Reading a nanobody interface with a molybdopterin synthase subunit

The target is the sulfur carrier subunit of molybdopterin synthase from Acidobacteriota. The site is a surface of helix, strand and loop, approached by a 123-residue nanobody.

Target sequence: MRVQVLFFGVLRDLVGRASETLELDEDATVADVLEHYQSRIPKIREMLPSLALSVNQHYSGPGAVLGNGDEVALLPPVSGGACR

Starting nanobody: QVQLQESGGGLVQAGGSLRLTCALSERISNGYLLGWFRQPPGKEREFVASLYLKSGNTHYTDSVKGRFTISRDNAENTLYLQMNSLKTEDTAVYYCAAIDLSSRDSFGPYTYWGQGTQVTVSS

Predicted complex (target, then binder):
Amino acid sequence: MRVQVLFFGVLRDLVGRASETLELDEDATVADVLEHYQSRIPKIREMLPSLALSVNQHYSGPGAVLGNGDEVALLPPVSGGACR
Amino acid sequence: QVQLQESGGGLVQAGGSLRLTCALSERISNGYLLGWFRQPPGKEREFVASLYLKSGNTHYTDSVKGRFTISRDNAENTLYLQMNSLKTEDTAVYYCAAIDLSSRDSFGPYTYWGQGTQVTVSS
């Protein structure tokens, strides 16, 4: 299956683009997306404990199962809900 | 929930060896990514090594490759970091971390940290 991966903040700089398509096995999770990028871009390993994750614009845990065409966002630490 | 406690730190001469141990308070699933991080004096915490239990895959930061080995006994709730050929630049507080990559919790923490153990390498 294929998913769209979105990169924000410093992750956009580290990957070198705002988004890309990733091919995954059936029943892959957000964790499989994380494993792909930590293998490819070692600097991301330092951020893994603190990344926020979303699937189709809803916050998600790394165990969330992905479907074909899903949009996965990798978000550096953010102040959720803050308006200032 | 999962509590982690590091041990085995101390003072060691350059070229020496040290083994760090991280005790986990309970059994964990194979969906966990276990890791070691360190914070050198005056610097940010940095990645050292990781072990993904599901795959057995390991990763190491370049400066420790060939010198450090991350491992776990499948029968134990214990993570190890074997550190050989230690250098003064390895001086840091070492933290173990357990990252629950199977967590579906949208808002809860999925990463648990130990309190840290000091490693000091003298010349």

Numbering is sequential along each chain and follows no antibody scheme. At the start, the nanobody's CDR3 loop lies along the target from Pro49 to Gly63, while CDR2 reaches target Glu35 and Arg45. All structures and effects here come from computer prediction, and none has been confirmed by experiment. Each round mutates the nanobody and is judged against the reference, the best design so far.

1. Problem: What does Y52W/G108I, in CDR2 and CDR3 respectively, do to the starting design? Solution: The pair is predicted to be beneficial and becomes the reference. Tyr52 only grazes target Glu35, whereas the larger Trp52 rests against Leu34, Glu35, Gln38 and Leu48. Gly108 has no lasting contact, but Ile108 meets target Ser50, Leu51 and Ala52. Elsewhere, hydrogen bonds form to target Glu35, Gln38 and Gly61, and one to Tyr59 is lost. Both mutations plausibly bury more nonpolar surface, though their shares cannot be separated.

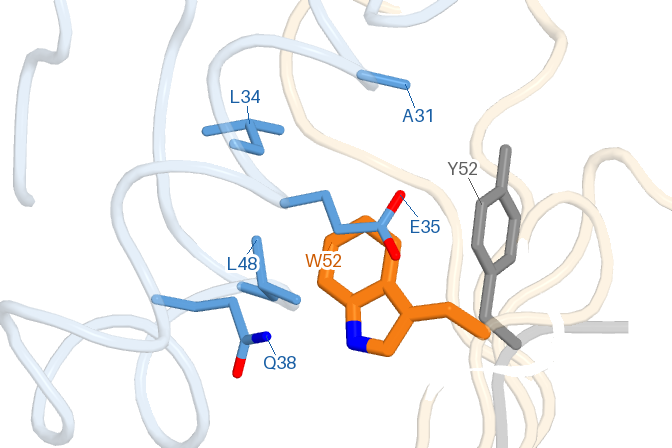
Y52W near target Leu34, Glu35, Gln38 and Leu48, with the old side chain gray, the new one orange and target residues blue. Only one of the repeated predictions is pictured each time, with dashes for its possible hydrogen bonds; the discussion ignores those that don't recur across predictions.

2. Problem: How does D105E/F107Y in CDR3 fare? Solution: It is strongly disfavored by the calculation. In the reference, Asp105 only brushes target Gly61, while Phe107 lies against Ala52, Tyr59 and Ser60 and forms a backbone hydrogen bond with Leu53. The variant cannot be placed reliably, and this round alone cannot say which mutation is responsible.

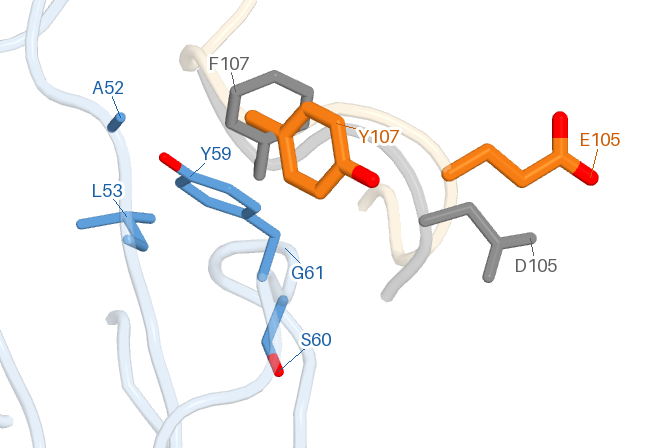
D105E/F107Y with target Ala52, Leu53, Tyr59, Ser60 and Gly61.

3. Problem: What happens with D105E alone? Solution: The variant is predicted to bind far worse. Again no dependable binding arrangement emerges, so this mutation is enough to account for round 2. Glutamate keeps the charge and adds just one methylene, and the faint contact of Asp105 with target Gly61 does not explain the damage.

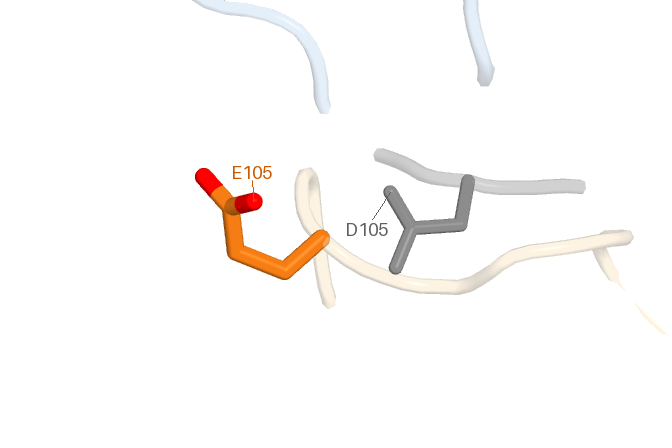
D105E, with no target residue near enough to draw.

4. Problem: Does F107W in CDR3 help or hurt? Solution: It is favored by the calculation and joins the reference. Trp107 keeps the same target partners as phenylalanine: Ala52, Tyr59, Ser60 and the backbone of Leu53. The indole may fit this patch somewhat differently, but no new partner accounts for the gain.

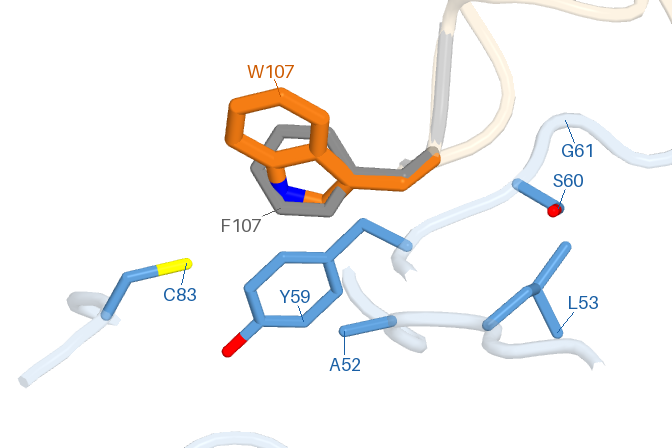
F107W with target Ala52, Leu53, Tyr59 and Ser60.

5. Problem: With Trp107 in place, what does D105E do? Solution: It is predicted to be strongly deleterious. Glu105 holds no steady contact and the nanobody shifts, separating its Trp52 from target Leu48, Trp107 from Ala52 and Pro109 from Pro62. Such scattered losses suggest an effect on loop shape.

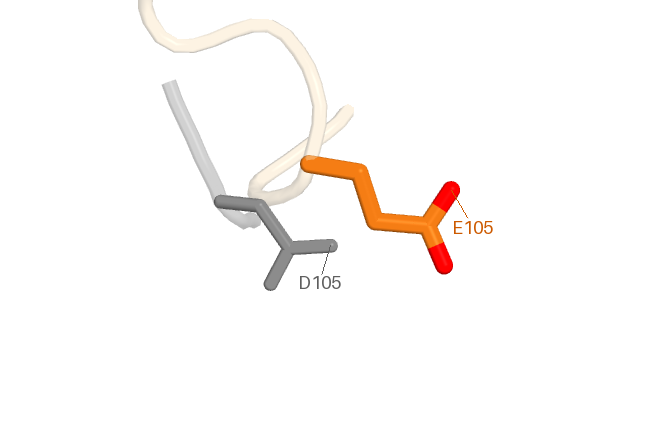
D105E in the Trp107 background, with no target residue within drawing range.

6. Problem: What follows from S55D in CDR2 together with I99E in CDR3? Solution: Predicted binding is far worse, and the reference stands. Ser55 hydrogen-bonds to target Glu35 and Ile99 leans on target Pro49, whereas the variant finds no reliable placement. Aspartate could repel Glu35, and glutamate puts a charge against a nonpolar ring; either might be the cause.

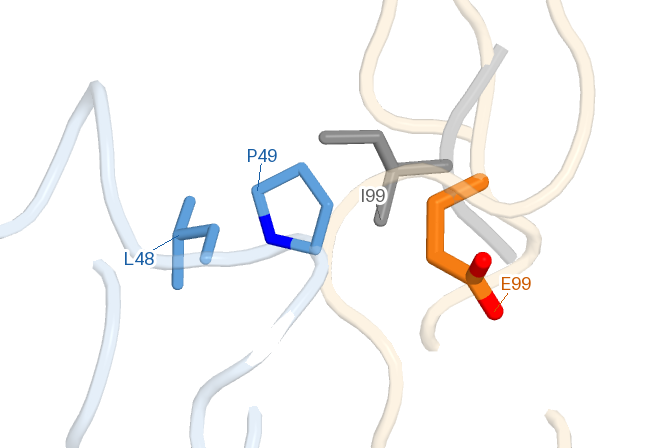
I99E with target Leu48 and Pro49.

7. Problem: What is the effect of W107V/I108L, at neighboring CDR3 positions? Solution: The calculation strongly disfavors it. Val107 keeps only target Tyr59, losing Ala52, Ser60 and the backbone bond to Leu53, while Leu108 touches Ser50 and Ala52 as isoleucine does. Nanobody Ser106 gains a backbone bond to target Gly61, but Pro109 leaves target Pro62. Losing the aromatic ring is the likelier cause, although it is not tested alone.

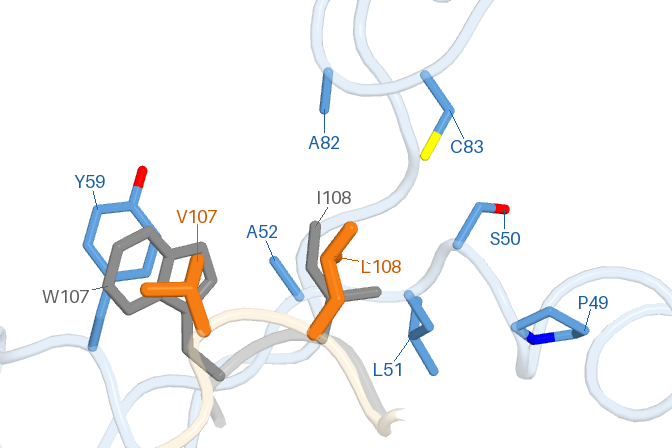
W107V/I108L with target Ser50, Leu51, Ala52 and Tyr59.

8. Problem: How does the design respond to L101N in CDR3? Solution: This mutation is predicted to be highly deleterious. Leu101 nestles against target Ala31 and Pro62, and its backbone bonds to Gly63; with asparagine, the complex cannot be modelled with confidence. A polar amide probably gives up water here without finding a partner in return.

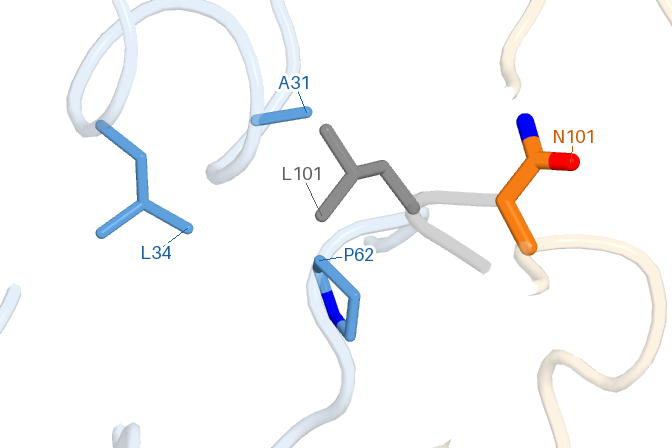
L101N with target Ala31, Leu34 and Pro62.

9. Problem: What does S103R in CDR3 bring? Solution: The nanobody is predicted to bind much worse. Ser103 forms a backbone hydrogen bond with target Gly63, but Arg103 has no persistent contact. The nanobody moves, losing the contact of Trp52 with target Leu48 and the bond from its Tyr60 backbone to target Arg45. A long, charged side chain may disturb the turn that presents this backbone.

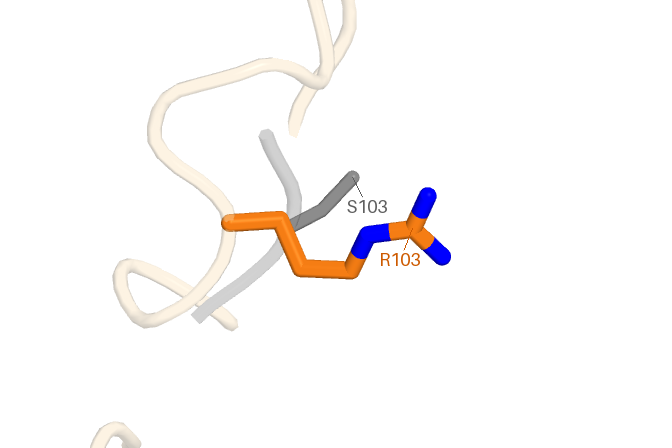
S103R, with no target residue close enough to appear.

10. Problem: Where does R104P/S106T in CDR3 leave the design? Solution: The pair is predicted to be neutral and is not adopted. Pro104 retains the backbone bond to target Gly61 and the contact with Ala64, giving up only Gly63. Thr106, like serine, skims target Ser60, Gly61 and Pro62. Position 104 seems to work mainly through its backbone, with little need for the charge.

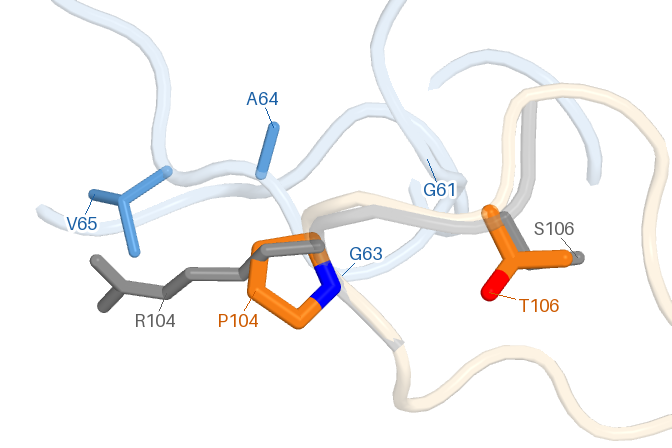
R104P/S106T with target Gly61, Gly63, Ala64 and Val65.

11. Problem: And what of S106Q by itself? Solution: It is heavily disfavored by the calculation. Ser106 has only glancing contact with target Ser60, Gly61 and Pro62, yet the glutamine variant has no trustworthy placement. Since threonine is tolerated in round 10, the loop may need a short side chain here.

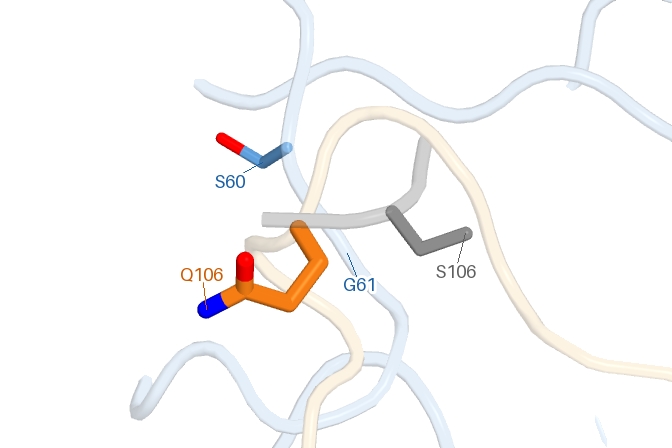
S106Q with target Ser60 and Gly61.

12. Problem: How does R104Y/I108K in CDR3 compare with the reference? Solution: It is predicted to bind far worse. Arg104 bonds to target Gly61 and touches Gly63 and Ala64, and Ile108 sits on Ser50 and Ala52; the variant does not settle convincingly anywhere. Lysine may suffer on that uncharged patch, but the tyrosine could also be responsible.

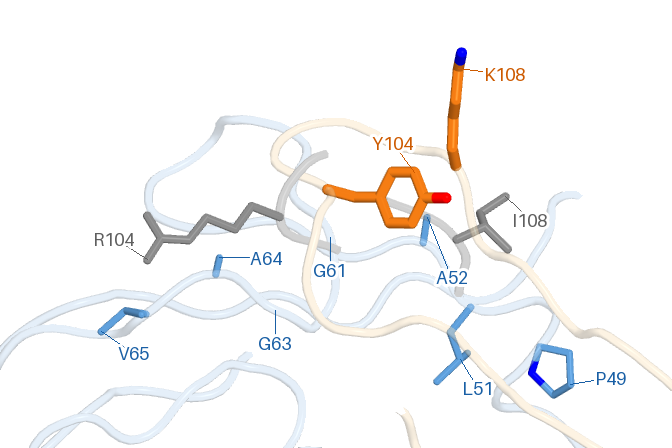
R104Y/I108K with target Leu51, Ala52, Gly61, Gly63 and Ala64.

13. Problem: What comes of W107Y/Y110T in CDR3? Solution: The pair is predicted to be beneficial and is carried forward as the reference. Tyr107 preserves the contacts with target Ala52, Tyr59 and Ser60 and the backbone bond to Leu53. In these designs, neither tyrosine nor threonine at 110 holds a steady contact. The contacts therefore do not explain the gain or assign it to either mutation.

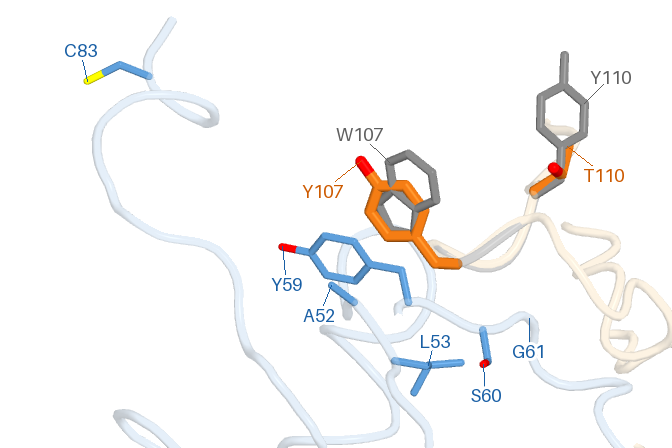
W107Y/Y110T with target Ala52, Leu53, Tyr59 and Ser60.

14. Problem: Is D100S/P109V in CDR3 a gain or a loss? Solution: It is predicted to be deleterious. Position 100 grazes target Pro62 either way. Pro109 rests on target Leu53 and Pro62, while Val109 trades Pro62 for Pro49 and Leu51, bonding to the Leu51 backbone. Other contacts form with target Pro49 and Arg45, but nanobody Lys54 loses its salt bridge to target Asp32, Tyr107 leaves Ser60 and Ile108 leaves Ala52. The new contacts apparently fail to repay these losses.

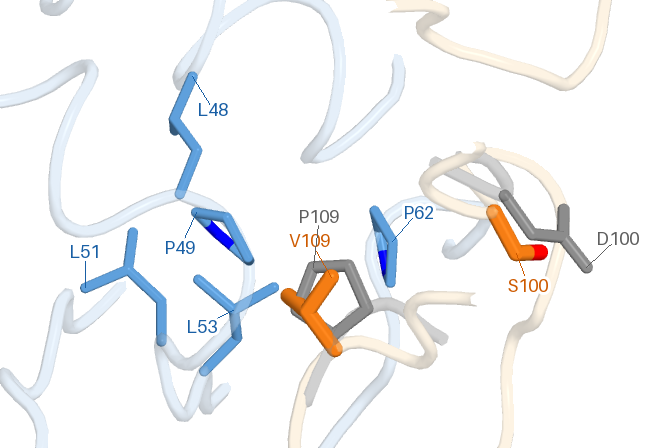
D100S/P109V with target Pro49, Leu51, Leu53 and Pro62.

15. Problem: What does D105Y/Y107F in CDR3 change? Solution: The calculation finds little difference, so the reference stays. Phe107 keeps all the contacts of tyrosine, suggesting that the hydroxyl is dispensable. Tyr105 brushes target Gly61 just as aspartate does. Its tolerance here implies that the trouble with glutamate is not simply size.

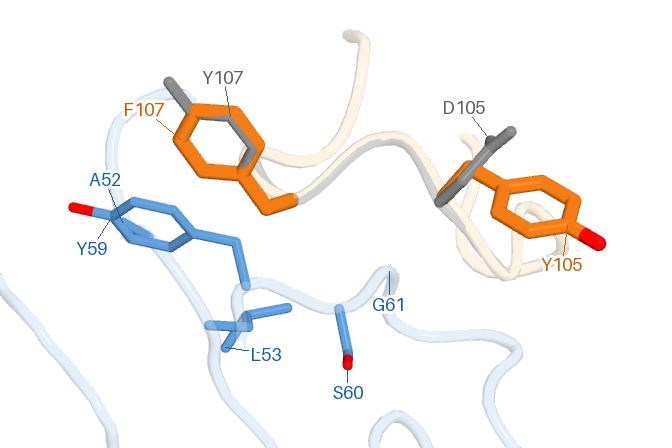
D105Y/Y107F with target Ala52, Leu53, Tyr59, Ser60 and Gly61.

16. Problem: What is the result of P109I in CDR3? Solution: The variant is predicted to bind much worse. Ile109 still touches target Leu53 and Pro62, and the Arg104 backbone gains a bond to target Ser60. However, nanobody Ile99 loses target Leu48, and Tyr107 loses both Ala52 and its backbone bond to Leu53. As round 14 also suggests, the rigid proline probably holds its neighbors in position.

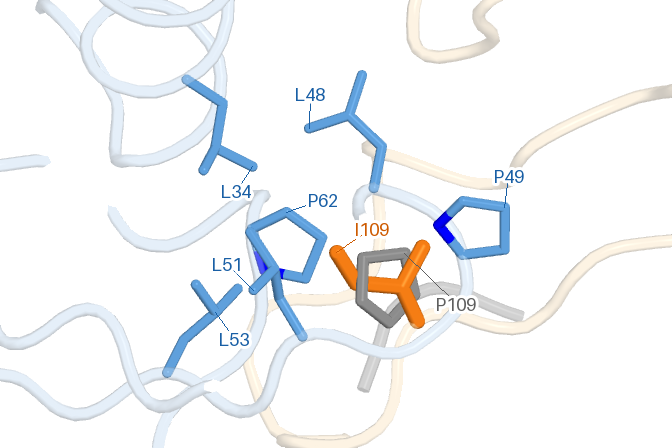
P109I with target Leu48, Pro49, Leu53 and Pro62.

The best design comes from round 13 and carries Y52W/F107Y/G108I/Y110T relative to the start. It is predicted to bind far better than the starting nanobody, with a confidently modelled interface.

Final nanobody: QVQLQESGGGLVQAGGSLRLTCALSERISNGYLLGWFRQPPGKEREFVASLWLKSGNTHYTDSVKGRFTISRDNAENTLYLQMNSLKTEDTAVYYCAAIDLSSRDSYIPTTYWGQGTQVTVSS

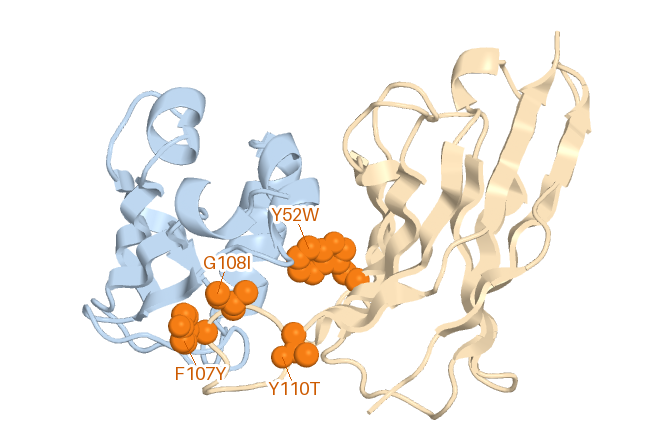
The whole final complex, with the target pale blue, the nanobody pale orange and the side chains that differ from the start as orange spheres.

For this target, the predictions favor nonpolar packing combined with backbone hydrogen bonds. In CDR3, position 107 wants an aromatic ring over target Ala52, Tyr59 and Ser60, and Pro109 appears to support it. Leu101 covers target Ala31 and Pro62, Ile99 covers Leu48 and Pro49, and Ile108 covers Ser50 to Ala52. The backbones of nanobody residues 101, 103, 104 and 107 pair with target Gly63, Gly61 and Leu53. In CDR2, the favored design sets Trp52 against the target helix, with Lys54 facing target Asp32, Ser55 and Asn57 bonding to Glu35, and His59 bonding to Gln38.

The calculations argue against asparagine at 101, arginine at 103, glutamate at 105, glutamine at 106 and isoleucine at 109. From paired mutations, they also caution against acids at 55 and 99, valine at 107 or 109, and tyrosine at 104 with lysine at 108. Even positions with little target contact can matter, probably because they shape the loop.